Student: The target is a bacterial DUF892 family protein, or possibly one domain of it: MELQDHLHATLKGMMEAINTGATESLVAQIKKIDEIGEALGTEAPPMLRHYLEKRSYAKALDFLEGRDETAAPNC

The starting binder is a nanobody: QLQLVESGGGLVQAGGSMRLSCAASGSSSIDIDGWHRQAPGKQRELVAAILDGTSHYDDSVKGRFTISRDNTKNTVYLQMNSLKVEDTAVYYCARLVFQGGGADEYWGQGTQVTVSS

The predicted pose of the binder on its target:
Amino acid sequence: MELQDHLHATLKGMMEAINTGATESLVAQIKKIDEIGEALGTEAPPMLRHYLEKRSYAKALDFLEGRDETAAPNC
Amino acid sequence: QLQLVESGGGLVQAGGSMRLSCAASGSSSIDIDGWHRQAPGKQRELVAAILDGTSHYDDSVKGRFTISRDNTKNTVYLQMNSLKVEDTAVYYCARLVFQGGGADEYWGQGTQVTVSS
């Protein structure tokens, strides 16, 4: 399984947990996201790397699902 | 702006105990509180983290350290028992504050813990 696929799944799970208040695994999910981001390093798309470094998780998820905000009409 | 203020560090003999405190100004809906440490020449490492009563510990401190939070004081504690020389480090408290689809990361100034033999 590719690292970006693992990142995508972990981000989805984390955002769902936050949205529903089911946060028992949130510490582990954050640790996993940080580990994957480090493993991807400079091989990650620059915007994805930026979102992870800023902990902009919703934007990172949008990027992975093809809804990146940089695709706004004026980009 | 959230500020974290640490206290409780210092010198202690091996086998001794010490409690670190981290008082926060401000509040939020979901916070992960943590203690990290950095020994000279080493990378900073997570020691313990807590969210809503659920805690995580590094294997090197399990059974000896306890993280806890007092929500009425907005303060996080690290109780350190059975201290070893290897626990000598600068200890930092940190908080991840979740809002707006992401998290903001806040750090305290660090407090020195020195364990003597």

How does it sit on the target?

Tutor: Every structure here, and every gain, loss or tie, is computed rather than measured. Numbering runs sequentially along each chain, without an antibody scheme.

The binder's I32 in CDR1, with A49, L51 and H56 in CDR2, covers a helical patch formed by target T23, L26 and V27. In CDR3, F98 rests against target I18, L26, I30 and Y57. Binder G101 makes backbone hydrogen bonds to target Y57 and A58. Target R55, in a loop, meets the binder's L96, bonds to the backbone of its A103, and forms a salt bridge with its E105.

Student: Estimate whether the binder changes L51T, H56W and A103S improve, impair or maintain binding.

Tutor: They likely impair it severely, so the starting design stays. With no reliable pose for this variant, the cause is uncertain. Threonine may cover target T23 and L26 less well than leucine, or tryptophan may crowd target V27. Serine could still make the backbone bond to target R55.

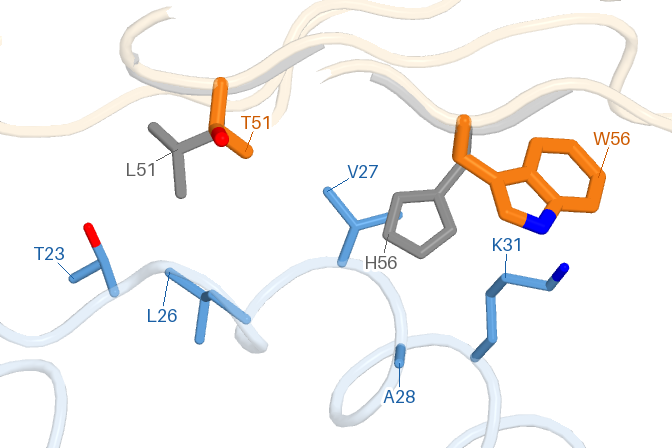
H56W and L51T are laid onto the starting pose near target T23, L26 and V27, with old side chains gray, new ones orange and target residues blue. In every panel, a dashed line is a polar contact in that particular model; some don't hold up in repeat predictions, and the text doesn't count them.

Student: How do D52K, G53R and H56T change affinity for the target?

Tutor: They probably raise it, and this variant becomes the current lead. Binder D52 has no steady partner, whereas the longer K52 hydrogen-bonds to target T23. Position 53 still makes no lasting contact, and T56 takes over the histidine's packing on target V27, though binder A49 eases away from it. The new bond may help, but the three changes share the result.

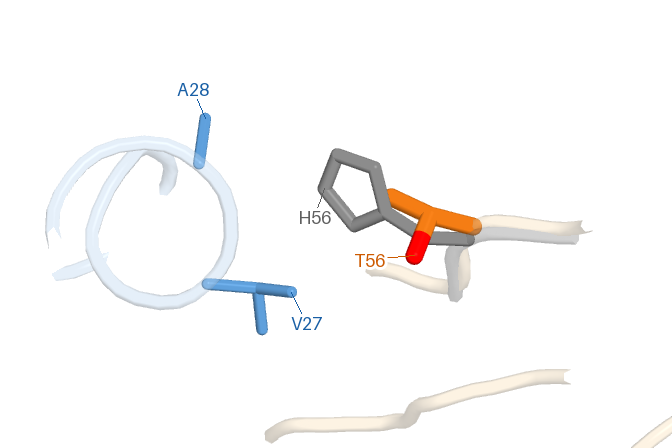
H56T is shown beside target V27 and A28.

Student: What is the expected effect of I32L, A49L and F98Q?

Tutor: They are expected to diminish binding sharply and are dropped. The variant cannot be placed with confidence. Polar glutamine seems a poor replacement for a ring lying on target I18, L26, I30 and Y57, although the two new leucines near target V27 could also contribute.

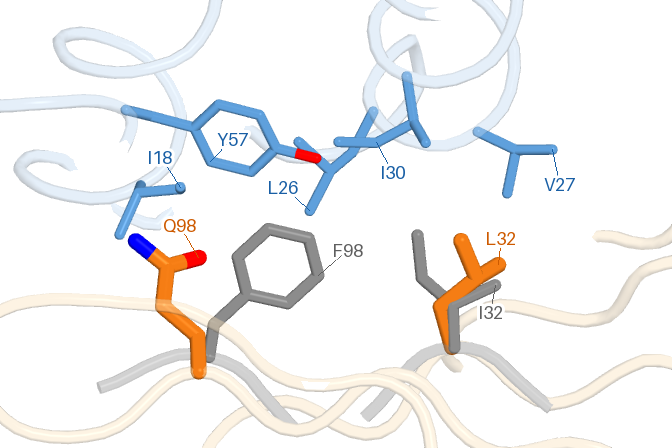
F98Q and I32L are overlaid on the earlier pose among target I18, L26, V27, I30 and Y57.

Student: In the model, do K52Q, F98I and G102Y tighten or loosen the complex?

Tutor: They loosen the modelled complex greatly, and no dependable pose emerges. The variant replaces both the lysine that bonds to target T23 and the aromatic ring at 98. It also puts a bulky tyrosine where glycine only skims target R55, S56 and Y57. Any of these could be responsible.

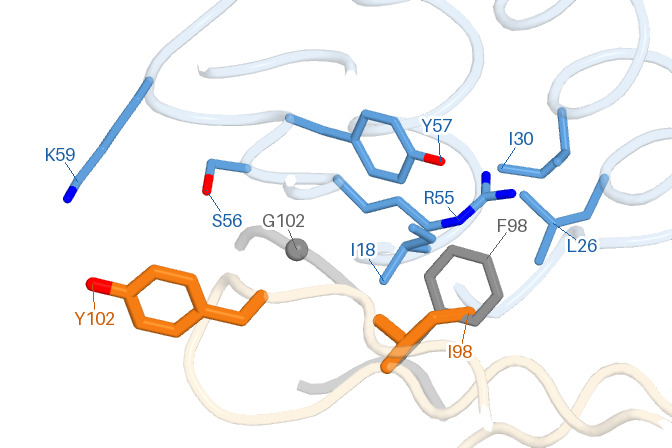
F98I and G102Y are laid onto the earlier pose near target I18, L26, R55, S56 and Y57.

Student: Do L51F and S55T strengthen the binder's hold?

Tutor: Yes, predicted binding strengthens, making this the current lead. F51 lies against target T23 and L26, as leucine does, but its broad ring may cover them more fully. Binder position 55 has no steady contact either way, while neighboring T54 gains a hydrogen bond to the backbone of target E24. Neither change is tested alone.

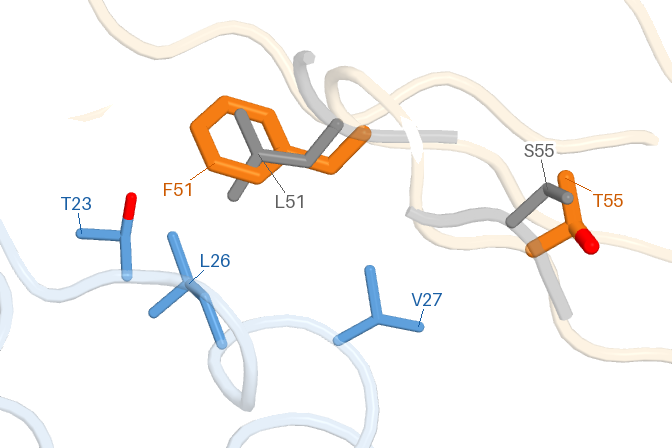
L51F and S55T are shown with target T23, L26 and V27.

Student: Are G101I, G102D and A103I likely to improve, impair or maintain binding?

Tutor: They likely improve it greatly, and all three join the current lead. I101 trades glycine's backbone bonds for packing on target M15, Y57 and A58. D102 now supplies hydrogen bonds to the backbone of target Y57 and A58, and rests on S56. I103 keeps alanine's backbone bond and packing with target R55 while reaching I30 and Y57. CDR3 thus seems to bury more hydrophobic surface while keeping the target's backbone satisfied.

The pose also shifts. Binder F51 gains target I18 and G21, plus a backbone bond to T23. Binder T54 loses its bond to target E24, binder T56 leaves target V27, and binder L96 draws back from target R55.

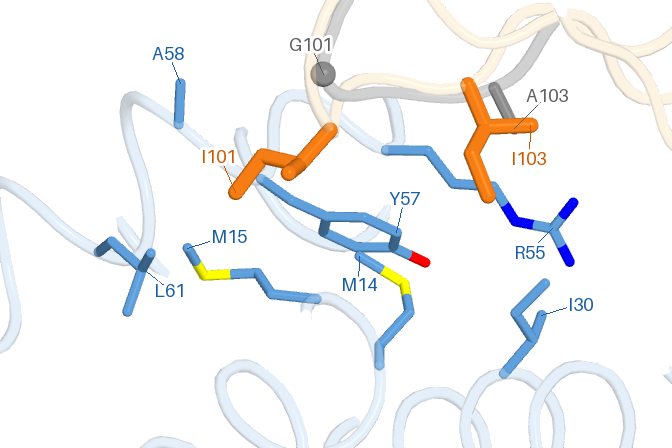
G101I and A103I are shown against target M15, I30, R55, Y57 and A58.

Student: How does I32L alone change affinity?

Tutor: It probably raises it, and is carried forward. Isoleucine touches only target L26 in this pose, whereas leucine spans L26 and V27. Binder I101 also picks up target M14. The two side chains are the same size, so leucine's branching farther from the backbone presumably fits the helix better. This suggests that I32L is not what harms the earlier variant containing it, though the surroundings differ.

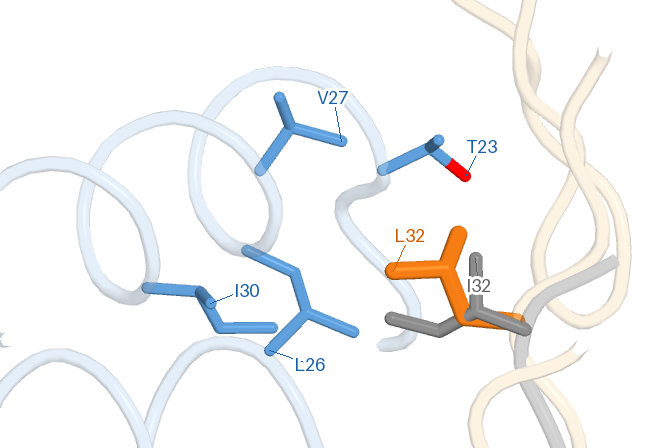
I32L is shown beside target L26 and V27.

Student: What effect should I expect from K52V, L96H and F98A?

Tutor: Expect much weaker binding, with no trustworthy pose. In the current lead, K52 bonds to the backbone of target I18 and lies on G21, which valine's short, nonpolar side chain is unlikely to match. Alanine removes the ring covering target I18 and L26. Binder L96 is only marginally engaged, but its replacement cannot be cleared of blame.

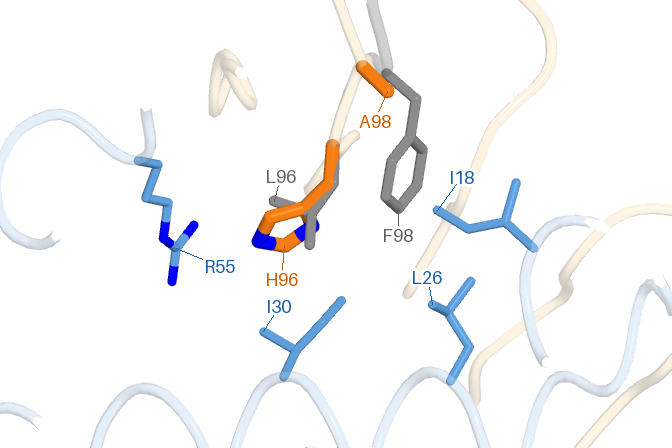
F98A and L96H are overlaid on the earlier pose near target I18, L26, I30 and R55.

Student: Do L32I and F98V tighten or loosen the modelled complex?

Tutor: They loosen it in the model, so neither is kept. Restoring I32 gives up target V27, and binder I101 loses target M14, reversing the earlier gains. V98 reaches target I18 but no longer L26. Since isoleucine is already the less favored residue at 32, valine's share of the loss is unclear.

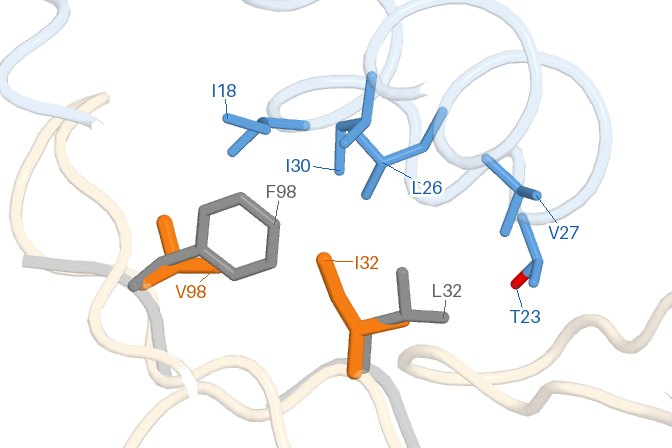
L32I and F98V are shown with target I18, L26 and V27.

Student: Does D102I strengthen the hold on the target?

Tutor: No, predicted binding gets far weaker. Aspartate packs against target S56 and bonds to the backbone of Y57 and A58, whereas isoleucine merely brushes R55. Binder I103 also slips off target I30. A carboxylate can accept hydrogen bonds from exposed backbone amides at the start of a helix, and a hydrocarbon cannot, which probably explains the loss.

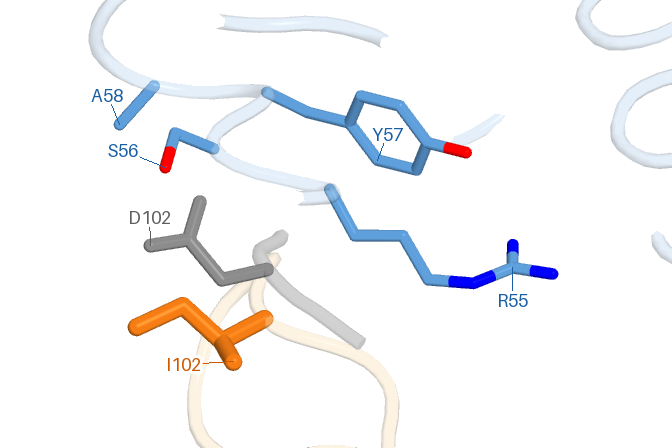
D102I is shown beside target R55, S56, Y57 and A58.

Student: Estimate what T56L does to binding.

Tutor: It likely maintains it, and the current lead keeps threonine. T56 touches target T23 and E24, while leucine touches E24 and V27. One contact is exchanged for another, apparently with no net benefit.

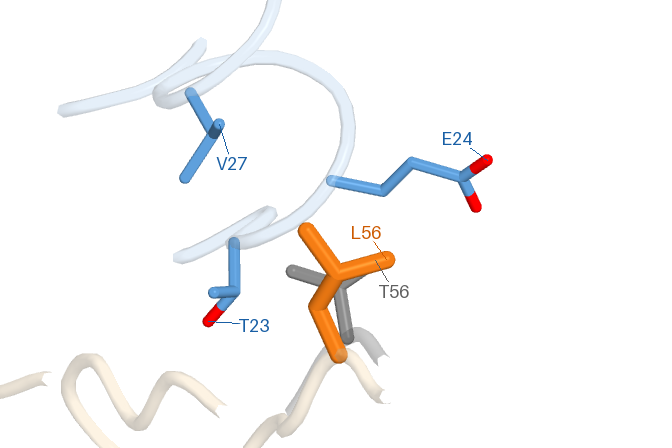
T56L is shown with target T23, E24 and V27.

Student: How do T54Y and T56A affect affinity?

Tutor: They probably lower it. Binder T54 makes a web of hydrogen bonds with target G21 and T23. Tyrosine leans on G21 but retains only the bond from its own backbone to T23, and binder K52 loses its packing on target G21. A56 still touches target T23 and E24, so position 54 is the likelier cause.

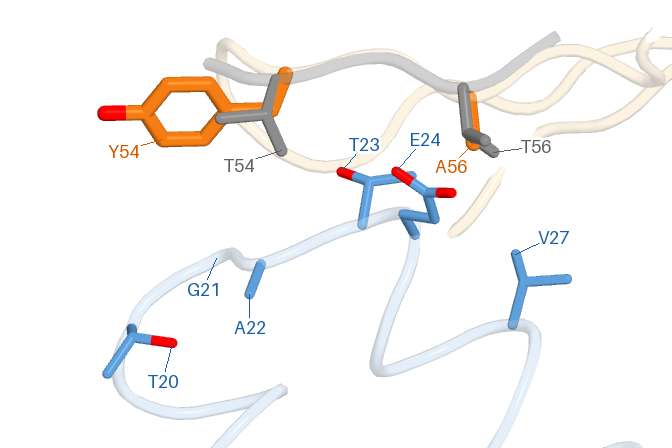
T54Y and T56A are shown near target G21, T23 and E24.

Student: What is the expected effect of T54G?

Tutor: It is expected to have essentially no effect, so T54 stays. Glycine also loses the side-chain bonds, and binder L46 and T56 lose target V27 and T23, respectively. However, binder R53 now bonds to the backbone of target T20, G21 and T23. Glycine's flexibility may let the loop compensate in a way that tyrosine does not, so the threonine hydroxyl appears replaceable.

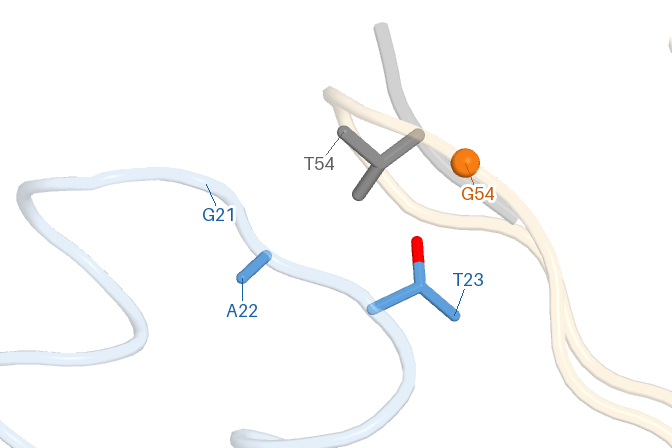
T54G is shown beside target G21, A22 and T23.

Student: In the model, does D31Q tighten or loosen the complex?

Tutor: Neither. The modelled binding is about the same, and the change is not kept. This CDR1 position has no steady target partner with either side chain. Elsewhere, binder F98 gains target I30 while binder L32 loses target V27, which may cancel out.

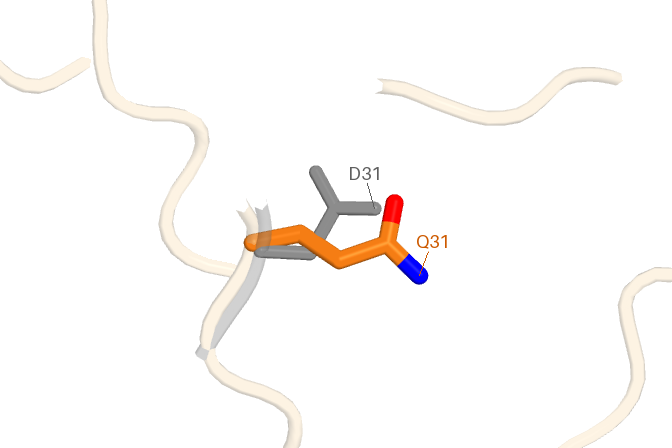
D31Q is shown with no target residue close enough to draw.

Student: Do I50R and T56H strengthen the binder's grip?

Tutor: No, predicted binding stays roughly where it is, and the current lead stands. Position 50 only grazes target T23 with either residue, and H56 meets target T23 and E24 just as threonine does. Binder position 56 seems to accept quite different side chains.

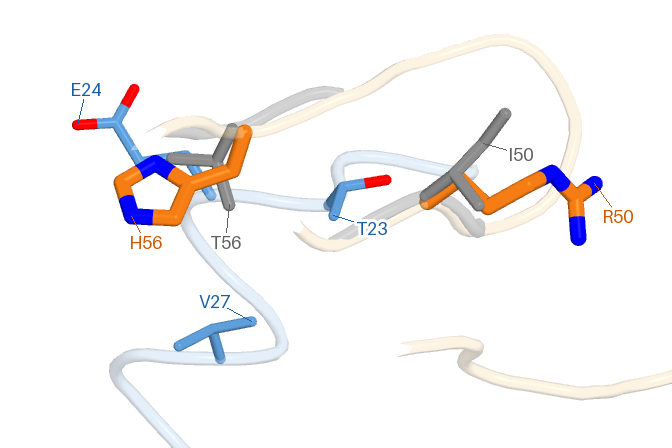
T56H and I50R are shown with target T23, E24 and V27.

Student: Would you estimate that F98N improves, impairs or maintains binding?

Tutor: It likely impairs it severely, leaving no reliable pose. Here the loss belongs to position 98 alone. Small, polar asparagine presumably cannot replace phenylalanine's nonpolar cover over target I18 and L26. That makes loss of the ring a plausible contributor in the earlier variants that replace it.

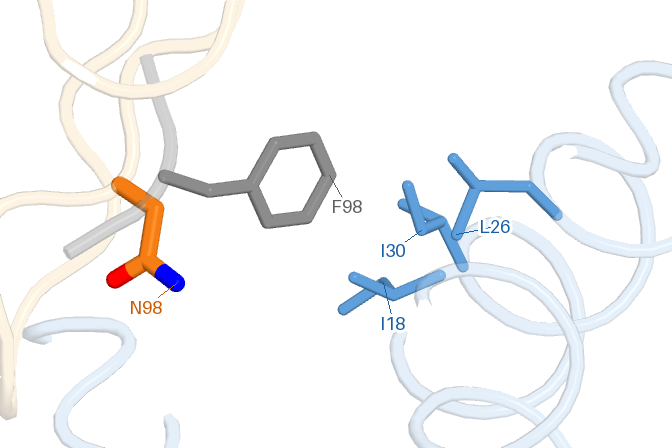
F98N is laid onto the earlier pose near target I18, L26 and I30.

Student: How do A49H, T55Y and I103V change affinity?

Tutor: They probably lower it a great deal. V103 retains target R55 and Y57 but falls short of I30. H49 presses on target T23 and V27, which alanine hardly reaches, while Y55 has no steady partner. Binder L46 loses target V27, binder T56 loses target T23, and binder T54 loses its bond to that residue's backbone.

Although binder F98 gains target M14 and I30, histidine may wedge CDR2 away while valine leaves a gap. Their shares cannot be separated.

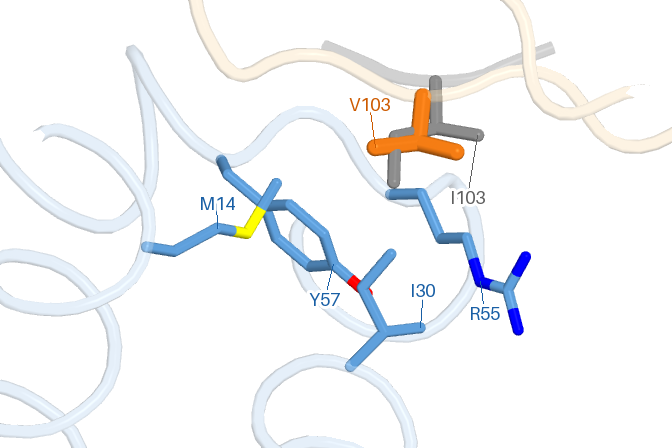
I103V is shown among target M14, I30, R55 and Y57.

Student: What effect is expected from F98I, I103Y and E105Y?

Tutor: They are expected to diminish binding greatly. I98 keeps target I18 but loses L26. Y103 still lies on target I30, R55 and Y57, yet lacks the backbone bond to R55, and Y105 cannot form glutamate's salt bridge to that arginine. Binder I101 also loses target M14. Thinner packing and lost polar links plausibly add up.

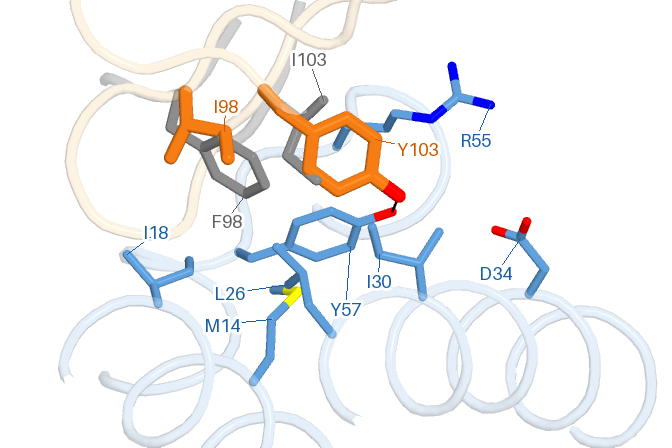
I103Y and F98I are shown with target I18, L26, I30, R55 and Y57.

Student: Does L96K tighten or loosen the modelled complex?

Tutor: Neither. Computed binding is about level, so L96 stays. Leucine scarcely meets target I30 and R55. Lysine packs against I30 but brings its positive charge near R55, so repulsion may offset the added contact.

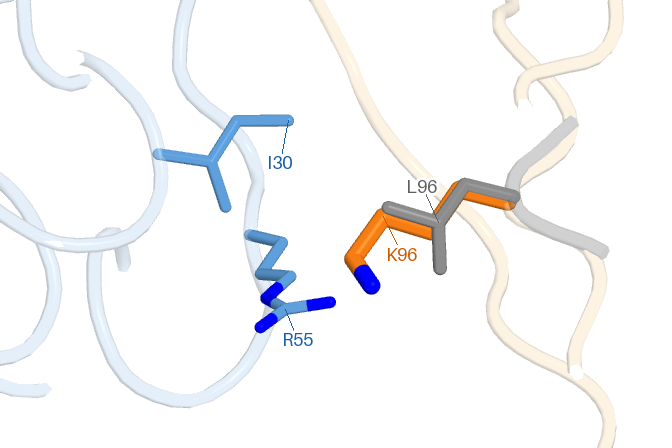
L96K is shown beside target I30 and R55.

Student: Which design is best overall?

Tutor: It is the one carrying I32L, L51F, D52K, G53R, S55T, H56T, G101I, G102D and A103I. It is predicted to bind far better than the start, with a confidently modelled interface. Its sequence is: QLQLVESGGGLVQAGGSMRLSCAASGSSSIDLDGWHRQAPGKQRELVAAIFKRTTTYDDSVKGRFTISRDNTKNTVYLQMNSLKVEDTAVYYCARLVFQGIDIDEYWGQGTQVTVSS

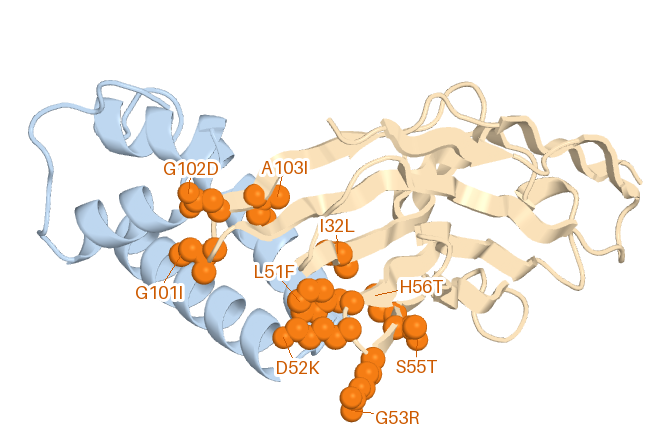
The whole final complex is shown with the target pale blue, the binder pale orange and side chains that differ from the start as orange spheres.

Student: What does this target want from a binder?

Tutor: The predictions favor well-fitted hydrophobic side chains on its helices. Binder F98 and F51 cover target I18 and L26, and binder L32 spans target L26 and V27. Binder I101 reaches target M14, M15, Y57 and A58, while binder I103 covers target I30, R55 and Y57.

They also favor polar partners around the target's loops, above all binder D102 at the backbone of target Y57 and A58. Binder K52 and T54 supply hydrogen bonds along target I18, G21 and T23, and binder E105 pairs with target R55. Single changes support L32, F98 and D102 directly, whereas the other preferences are inferred from grouped changes.

Binder positions 31, 50, 56 and 96 show some tolerance, and 54 accepts glycine. The predictions argue against smaller or polar replacements for F98 and a hydrophobic residue at 102. More tentatively, they disfavor extra bulk at 49 or 54, resizing I103, and giving up the salt bridge at 105.